Student: The target is a general stress protein from Bacillaceae: MSLIQLQNEQDWNLVKEQKKRLIIMKNSTTCPVSHEAFKEYQKFASENEEETLYYLNVQDSRPLSNLIADQTGVKHESPQVLIFEDDTVVWHDSHWNITNKKLTQANEKTKA

The starting antibody Fv is: VH: QVQLVQSGGGLVKPGGSLRLSCAASGFTEDYELDSWIRQAPGKGLEWVSDITGNGSSTEYADFVKGRLTISRDNVKNSMYLHMNSLRVEDTAVYYCARWTEERQVWGQGTLVTVSA VL: EIVMTQSPGTLSLSPGETATLSCRASQMDEKNWVAWYQQRRGQAPRLLIYGTSNRATDTPDRFRGSGSGTDFILTISRLEPEDFAVYYCQYNSNRRWTFGQGTKLEIK

Here is the predicted structure of the unmutated complex.
Amino acid sequence: MSLIQLQNEQDWNLVKEQKKRLIIMKNSTTCPVSHEAFKEYQKFASENEEETLYYLNVQDSRPLSNLIADQTGVKHESPQVLIFEDDTVVWHDSHWNITNKKLTQANEKTKA
Amino acid sequence: QVQLVQSGGGLVKPGGSLRLSCAASGFTEDYELDSWIRQAPGKGLEWVSDITGNGSSTEYADFVKGRLTISRDNVKNSMYLHMNSLRVEDTAVYYCARWTEERQVWGQGTLVTVSA
Amino acid sequence: EIVMTQSPGTLSLSPGETATLSCRASQMDEKNWVAWYQQRRGQAPRLLIYGTSNRATDTPDRFRGSGSGTDFILTISRLEPEDFAVYYCQYNSNRRWTFGQGTKLEIK
């Protein structure tokens, strides 16, 4: 239910100030791998309605996508999901590994 | 300019082996998927195999049955289709293709002929 | 497994006319993503439409994709000589690609 698109650095900074824990997906709007991953992410969102999930579309938000890679040291890929805890990436995965099952497992594993 | 340049095809007897090469150049954007697609003479397109951009995952069509293997060499910026136990029905033009964040690019095609 | 069936097999038209090419999936899939390709004689295929209705880079606006469920359409308005080629639809589901058998668009 709560799936929010971020557009730019200002959006990102605001979310980071408000949340100790963040989940964000880098999505490519042109690619079939991202298309399937985004459907899995939406399913994960619908099963975790108490959580707010974020995404960006790389084609619309390239500077933000690059900023996240620079800030975290995690190599940019799409599709890619990152889980943050206290401004630190505690889990990430990419491509075909982005499934509702793996997202659910990662969410449970990384909760404090 | 972005391009995929193919090499390595030819004539081989049934049971033989070949390695097809696909060299990438000019790409500045990331990509999600490299693929092999084949086309038998006078026939339609048939998907063969994929490898993800980071190399973490491969997929194969059911007809491959372990005979064809996709791989990547990041130093040479190239991908390969390793073909073993070739059969007459494997005769086709083989294309490599890449899905990037910006576009899809195809190689020019490489003919593989399997004939006694 | 999903089978993609294209119709007609061959379509004969003149420049300036409108072509309508159909592609049917054997079953409905929630991921519902179709691409369309053009292959001119002696050339590699090229992507025209992705995600059912989005034009790829450099695809002319006379090419339009539509459809949902199991039925997908490529419409080519104001046919030009270079549009007479073979067209393939392609479905992505569960990491697998499935191509239709092709529709040949030939000059009448």
């Amino acid at each position: 239910m709560s799936l929010i698109q971020l557009q730019n650095e200002q959006d990102w900074n605001l979310v980071k100030e408000q949340k100790k824990r963040l989940i964000i997906m880098k999505n490519s709007t042109t690619c079939p791998v991202s298309h399937e991953a985004f459907k899995e992410y939406q399913k994960f969102a619908s099963e975790n309605e108490e959580e707010t999930l974020y995404y960006l579309n790389v084609q619309d938000s390239r500077p933000l996508s690059n900023l996240i890679a620079d800030q975290t040291g995690v190599k940019h890929e799409s599709p890619q999901v990152l889980i943050f805890e206290d401004d630190t990436v505690v889990w990430h995965d990419s491509h075909w590994n982005i499934t509702n099952k793996k997202l659910t497992q990662a969410n449970e594993k990384t909760k404090a | 300019q972005v391009q995929l340049v193919q090499s390595g095809g030819g004539l081989v007897k049934p049971g033989g082996s070949l390695r097809l090469s696909c060299a990438a150049s000019g790409f500045t954007e990331d990509y999600e998927l490299d693929s092999w697609i084949r086309q038998a003479p006078g026939k339609g397109l048939e998907w063969v195999s994929d490898i993800t951009g980071n190399g973490s995952s491969t997929e194969y069509a059911d007809f491959v049955k372990g005979r064809l293997t996709i791989s990547r060499d990041n130093v040479k910026n190239s991908m390969y289709l390793h073909m073993n136990s070739l059969r007459v029905e494997d005769t086709a033009v083989y294309y490599c293709a890449r899905w990037t964040e910006e576009r899809q690019v195809w190689g020019q095609g490489t003919l593989v002929t399997v004939s006694a | 497994e999903i089978v993609m069936t294209q119709s007609p097999g061959t379509l004969s038209l003149s420049p300036g006319e409108t072509a309508t090419l159909s592609c049917r999936a054997s079953q409905m899939d929630e991921k519902n993503w179709v691409a369309w390709y053009q292959q001119r004689r002696g050339q590699a295929p090229r992507l025209l439409i992705y995600g059912t209705s989005n034009r790829a880079t450099d695809t002319p606006d006379r090419f339009r994709g539509s459809g949902s469920g199991t039925d997908f359409i490529l419409t080519i308005s104001r046919l030009e000589p270079e549009d007479f080629a073979v067209y393939y639809c392609q479905y992505n589901s569960n990491r697998r690609w499935t191509f239709g058998q092709g529709t040949k668009l030939e000059i009448k």

How does it sit?

Tutor: These structures and outcomes are model predictions, and experiments might disagree. H: and L: mark the antibody's heavy and light chains, target residues have no prefix, and each chain is numbered sequentially.

H:Glu32 nestles among Cys31, Val33, Ser78 and Pro79 and hydrogen-bonds to Ser34. H:Glu101 hydrogen-bonds to His76 and Ser78 and, like H:Glu102, forms a salt bridge with Arg62. CDR-H2 meets His95 and Trp96, while the light chain lies along the helix from Pro32 to Glu40.

Student: What do H:E32S, H:L33V and H:E101L do?

Tutor: The design is far less likely to bind, by the model. No reliable pose emerges. Serine may be too short for the niche of H:Glu32, and leucine cannot pair with Arg62.

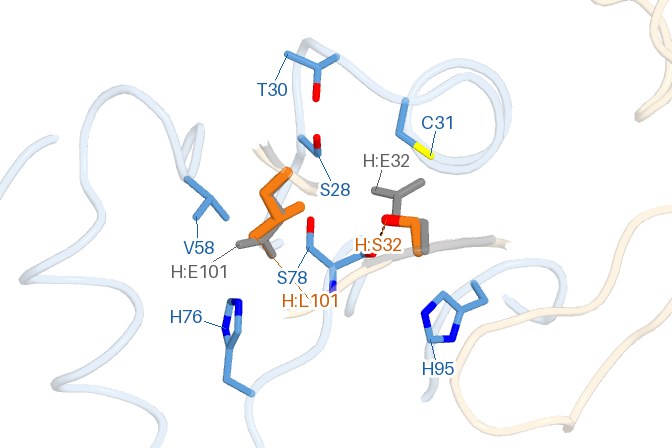
H:E101L and H:E32S near Cys31, His76 and Ser78, with old side chains gray, new ones orange and target residues blue. These views use one predicted model apiece and draw its polar contacts as dashes; the text follows the consensus of the predictions, so the two can differ.

Student: And H:L33I, H:E101K and H:E102D?

Tutor: They underperform badly in silico, leaving the placement uncertain. Lysine puts a positive charge where glutamate pairs with Arg62, so repulsion is plausible.

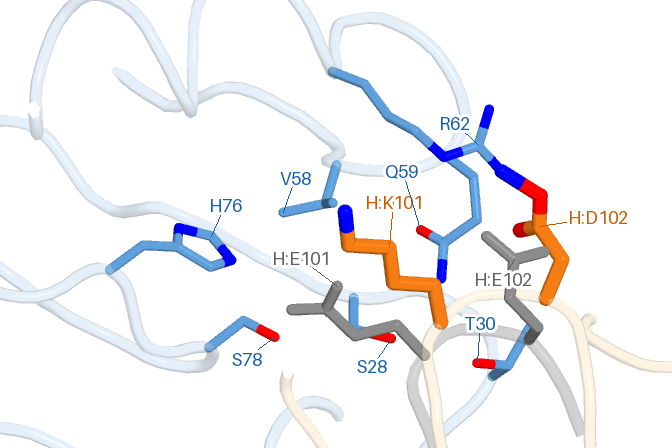
H:E101K and H:E102D near Gln59, Arg62 and His76.

Student: What about H:T52F, L:K31R and L:Y50T?

Tutor: That combination is computed to be strongly unfavorable. H:Phe52 trades His95 for Val33, and H:Asn54 loses its hydrogen bonds to Glu77 and His95, perhaps displaced by the bulky ring. L:Arg31 keeps the Glu40 salt bridge but approaches the similarly charged Lys43.

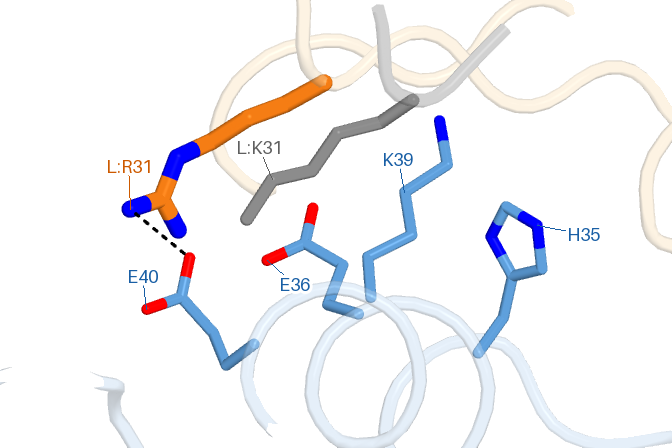
L:K31R near His35, Glu36 and Glu40.

Student: How do H:D30E, H:Y31M and H:E101D fare?

Tutor: They underperform in silico. H:Glu30 gains a salt bridge to Lys75, but the shorter H:Asp101, while holding Arg62, loses the Ser78 hydrogen bond. H:Glu32 also slips off Val33 and Pro79.

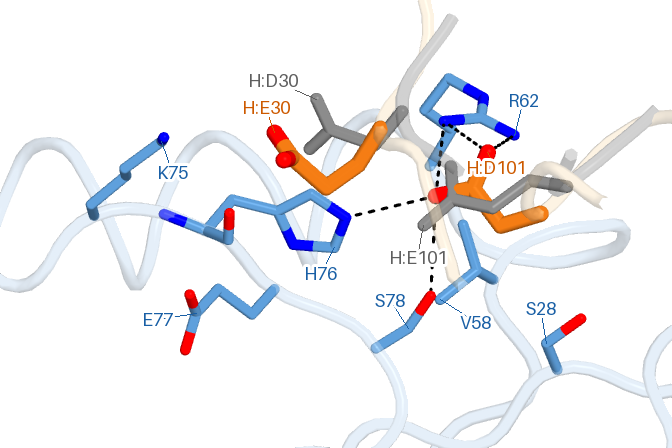
H:E101D and H:D30E near Arg62, Lys75 and Ser78.

Student: Suppose H:E101L comes with L:E30Y and L:R95Y?

Tutor: Binding is much less likely, by the model. The tyrosines add contacts along the helix, but H:Leu101 gives up Arg62, His76 and Ser78, and H:Glu32 loses its bond to the Ser34 backbone. Leucine's packing against Val58 seems a poor exchange for that polar network.

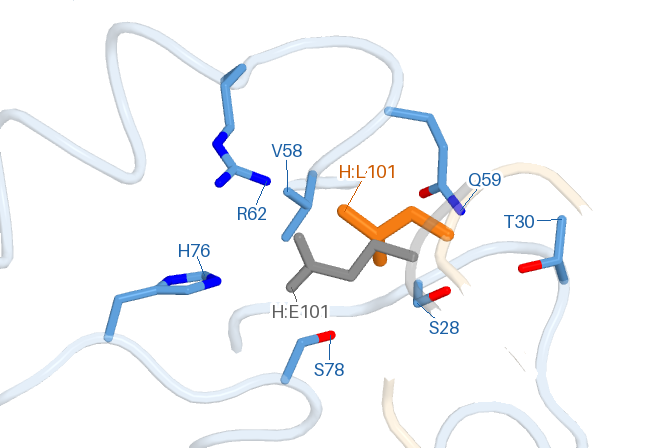
H:E101L near Val58, Arg62 and His76.

Student: And H:E101D with L:N94K and L:R95K?

Tutor: This design is computed to be unfavorable. H:Asp101 keeps Arg62 but loses His76 and Ser78. L:Lys94 lets go of Glu36, and L:Lys95 rests against Trp96 without arginine's hydrogen bond. Any of these losses could matter.

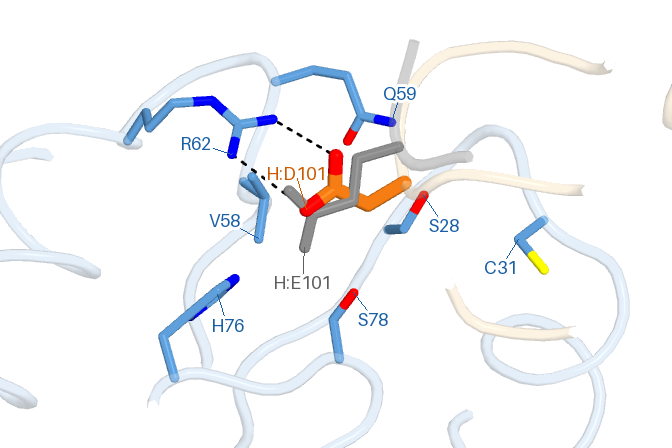
H:E101D near Ser28, Arg62 and Ser78.

Student: What happens with H:D30A, H:E102K and L:N94T?

Tutor: Predicted binding is about unchanged, so the start remains the best design so far. Their contacts with His76, Arg62 and Glu36 fade, suggesting that these, including the second salt bridge to Arg62, are dispensable.

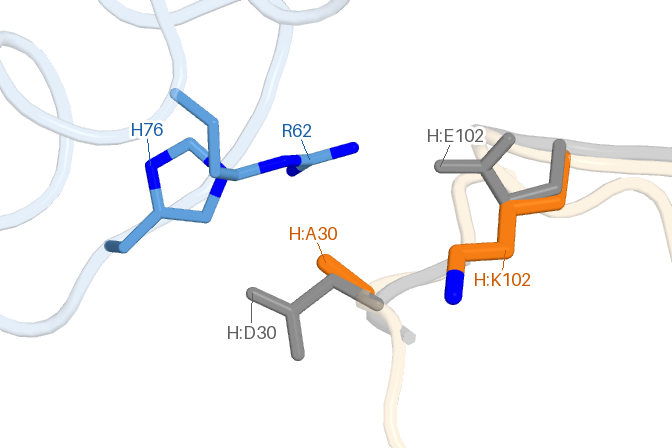
H:D30A and H:E102K near Arg62 and His76.

Student: How about H:Y31W, H:E32I and L:W33R?

Tutor: The design underperforms severely in silico and has no dependable pose. Isoleucine cannot reproduce glutamate's hydrogen bonds to Ser34, and arginine removes an aromatic face from Pro32 and His35. Either could contribute.

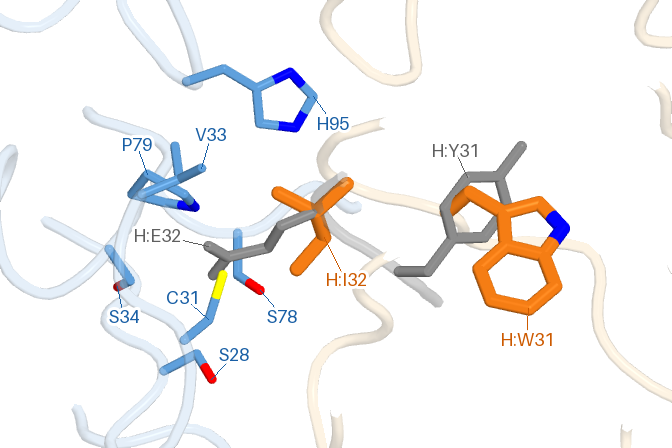
H:E32I and H:Y31W near Ser34, Pro79 and His95.

Student: What do H:L33M, H:N54D and H:S56F give?

Tutor: The computed effect is strongly unfavorable. H:Met33 still meets Val33, and H:Phe56 finds no lasting partner. H:Asp54 loses the hydrogen bonds to Glu77 and His95, possibly because an acid lacks asparagine's donor group and repels Glu77.

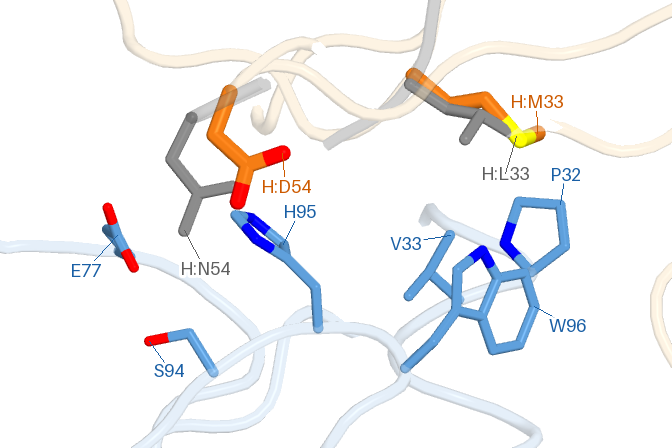
H:N54D and H:L33M near Val33, Glu77 and His95.

Student: And H:E32I, H:L33V and H:W99R?

Tutor: By the model, this design is far less likely to bind. Without a trustworthy pose, I can only suspect the loss of glutamate's bonds to Ser34 or of tryptophan's cover over Cys31 and Pro32.

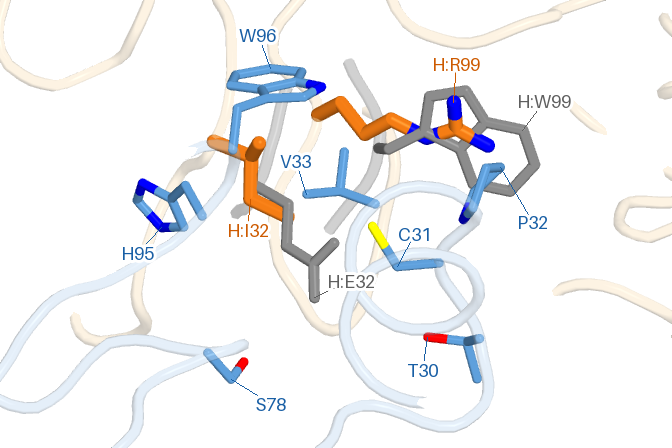
H:E32I and H:W99R near Cys31, Pro32 and Ser78.

Student: What of H:L33A, H:T52R and H:N54T?

Tutor: They underperform by a wide margin in silico, and the pose is unresolved. Alanine offers Val33 less surface, while the other substitutions may disturb the fit against His95 and Trp96.

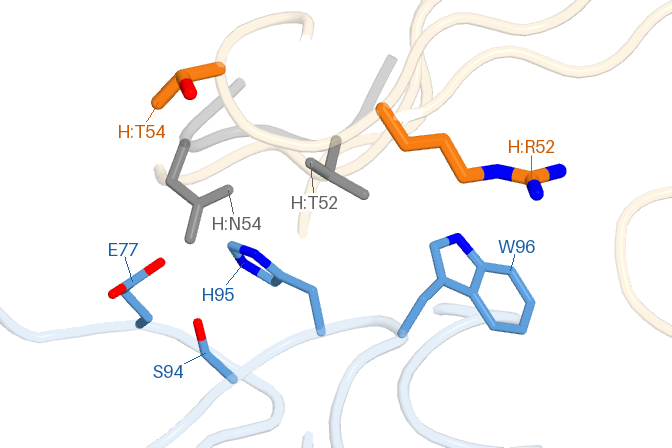
H:T52R and H:N54T near Glu77, His95 and Trp96.

Student: How do H:E102D, L:V34L and L:N92H fare?

Tutor: This design outperforms the start in silico and becomes the best design so far. L:His92 keeps asparagine's contact with Pro32, adds packing against Trp96 and hydrogen-bonds to Glu36. A polar ring plausibly suits that mixed surface, though its effect is not isolated. H:Asp102 retains Arg62, and L:Leu34 makes no stable target contact.

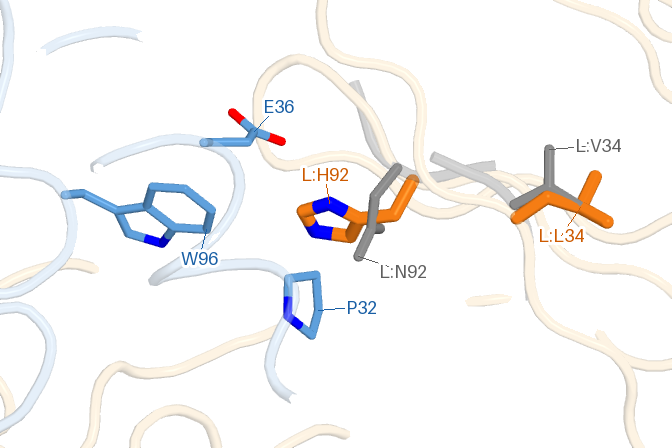
L:N92H and L:V34L near Pro32, Glu36 and Trp96.

Student: Keeping those, what do H:Y31V, H:S56R and L:R95K do?

Tutor: Binding becomes more likely, by the model, and all three carry forward. Where serine only grazes Asn97, the long, positive H:Arg56 reaches Asp93 for a salt bridge. That may outweigh the hydrogen bond to Trp96's backbone lost with L:Lys95. H:Val31 remains peripheral.

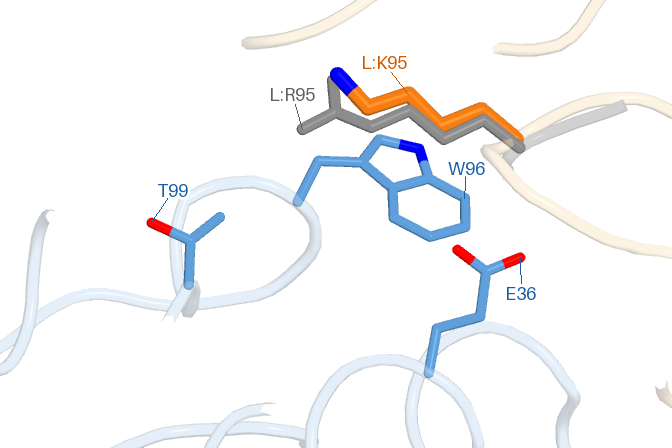
L:R95K near Glu36, Trp96 and Thr99.

Student: From there, what about H:D30S, H:W99D and L:W97F?

Tutor: In silico, it roughly ties the best design so far and is not kept. H:Ser30 loosens from Glu77 and Ser78, and H:Asp99 gives up packing from Thr30 to Pro32. L:Phe97 newly meets Pro32, which may compensate.

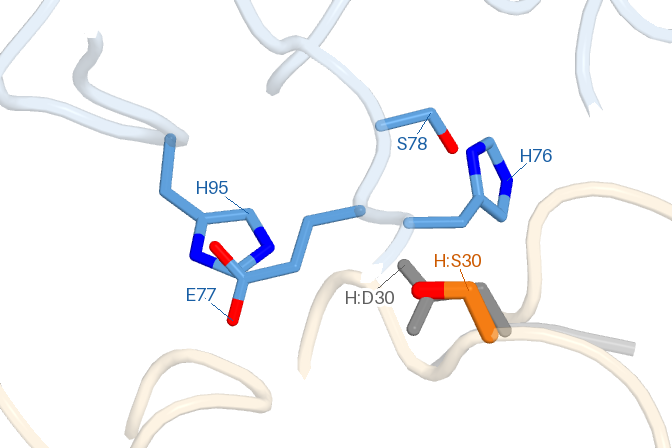
H:D30S near His76, Glu77 and Ser78.

Student: And H:E101D, L:S93A and L:W97F?

Tutor: They are computed to be about neutral and are not adopted. H:Asp101 holds Arg62 and His76 but loses Ser78, H:Asp102 loses its salt bridge, and L:Phe97 again gains Pro32. The shorter acid appears tolerable in this setting.

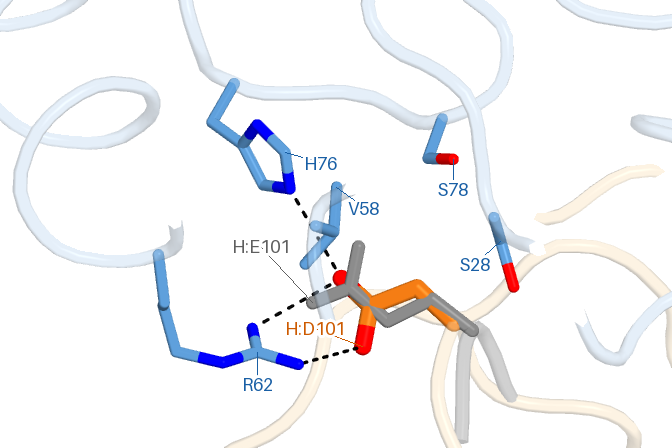
H:E101D near Val58, Arg62 and His76.

Student: What happens with H:N54G, H:R103N and L:N94D?

Tutor: The design is less likely to bind, by the model. H:Gly54 loses His95, although the H:Gly53 backbone picks it up, and H:Asp30 releases Glu77 and Ser78. L:Asp94 also places a negative charge beside Glu36, a possible further cost.

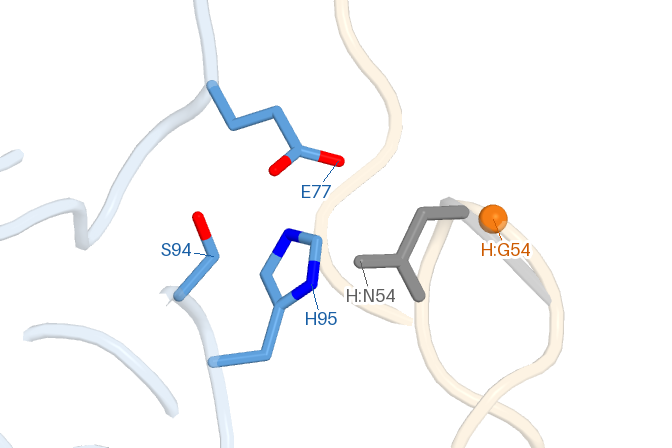
H:N54G near Glu77, Ser94 and His95.

Student: How about L:E30D, L:N32G and L:S93A?

Tutor: The prediction hardly moves, and the best design so far stands. L:Gly32 preserves the His35 hydrogen bond, which uses its backbone and needs no side chain. The other two only skim the target.

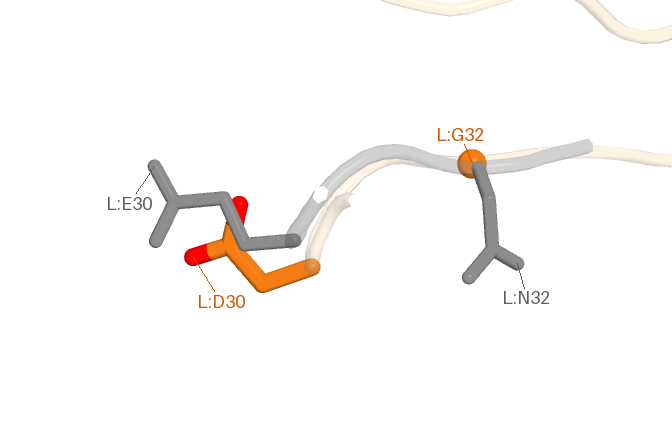
L:N32G and L:E30D, with no target residue close enough to draw.

Student: What do H:R56G, L:S93Y and L:K95L do?

Tutor: They underperform in silico. L:Leu95 keeps lysine's contacts with Glu36 and Trp96, and L:Tyr93 stays marginal, so the Asp93 salt bridge lost with H:Gly56 is the likeliest explanation.

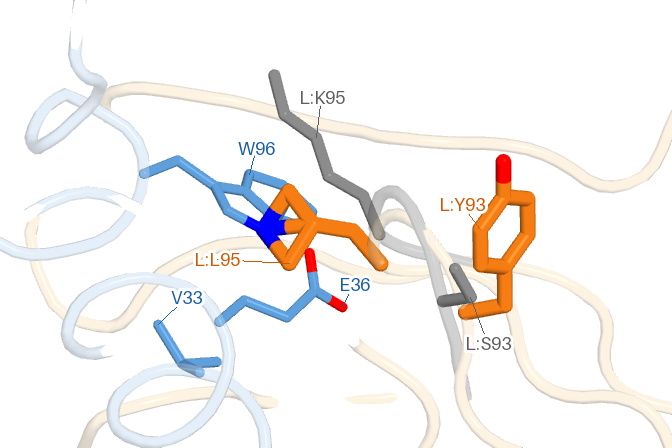
L:K95L and L:S93Y near Val33, Glu36 and Trp96.

Student: Which design comes out best, and what does this target want?

Tutor: The best predicted design carries H:Y31V, H:S56R, H:E102D, L:V34L, L:N92H and L:R95K: VH: QVQLVQSGGGLVKPGGSLRLSCAASGFTEDVELDSWIRQAPGKGLEWVSDITGNGRSTEYADFVKGRLTISRDNVKNSMYLHMNSLRVEDTAVYYCARWTEDRQVWGQGTLVTVSA VL: EIVMTQSPGTLSLSPGETATLSCRASQMDEKNWLAWYQQRRGQAPRLLIYGTSNRATDTPDRFRGSGSGTDFILTISRLEPEDFAVYYCQYHSNKRWTFGQGTKLEIK

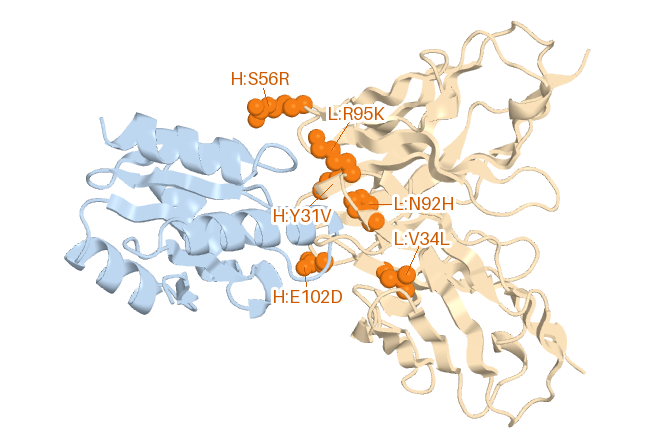
The whole final complex, with the target pale blue, the binder pale orange and side chains that differ from the start as orange spheres.

Tutor: Because the substitutions come in groups, individual roles are inferences. The predictions favor H:Glu32 bonding to Ser34, and an acid at H:101, most safely glutamate, facing Arg62, His76 and Ser78. Around His95 and Trp96 they favor the compact, neutral H:Thr52 and H:Asn54, with positive H:Arg56 reaching Asp93. Along the helix they favor a polar ring at L:92, with H:Leu33 against Val33, L:Trp33 over Pro32 and L:Lys31 paired with Glu40.

They disfavor replacing H:Glu32, putting a hydrophobic or positive residue at H:101, adding bulk at H:52, and placing acids at H:54 or L:94 beside the target's glutamates. H:30, H:102 and L:32 appear more forgiving.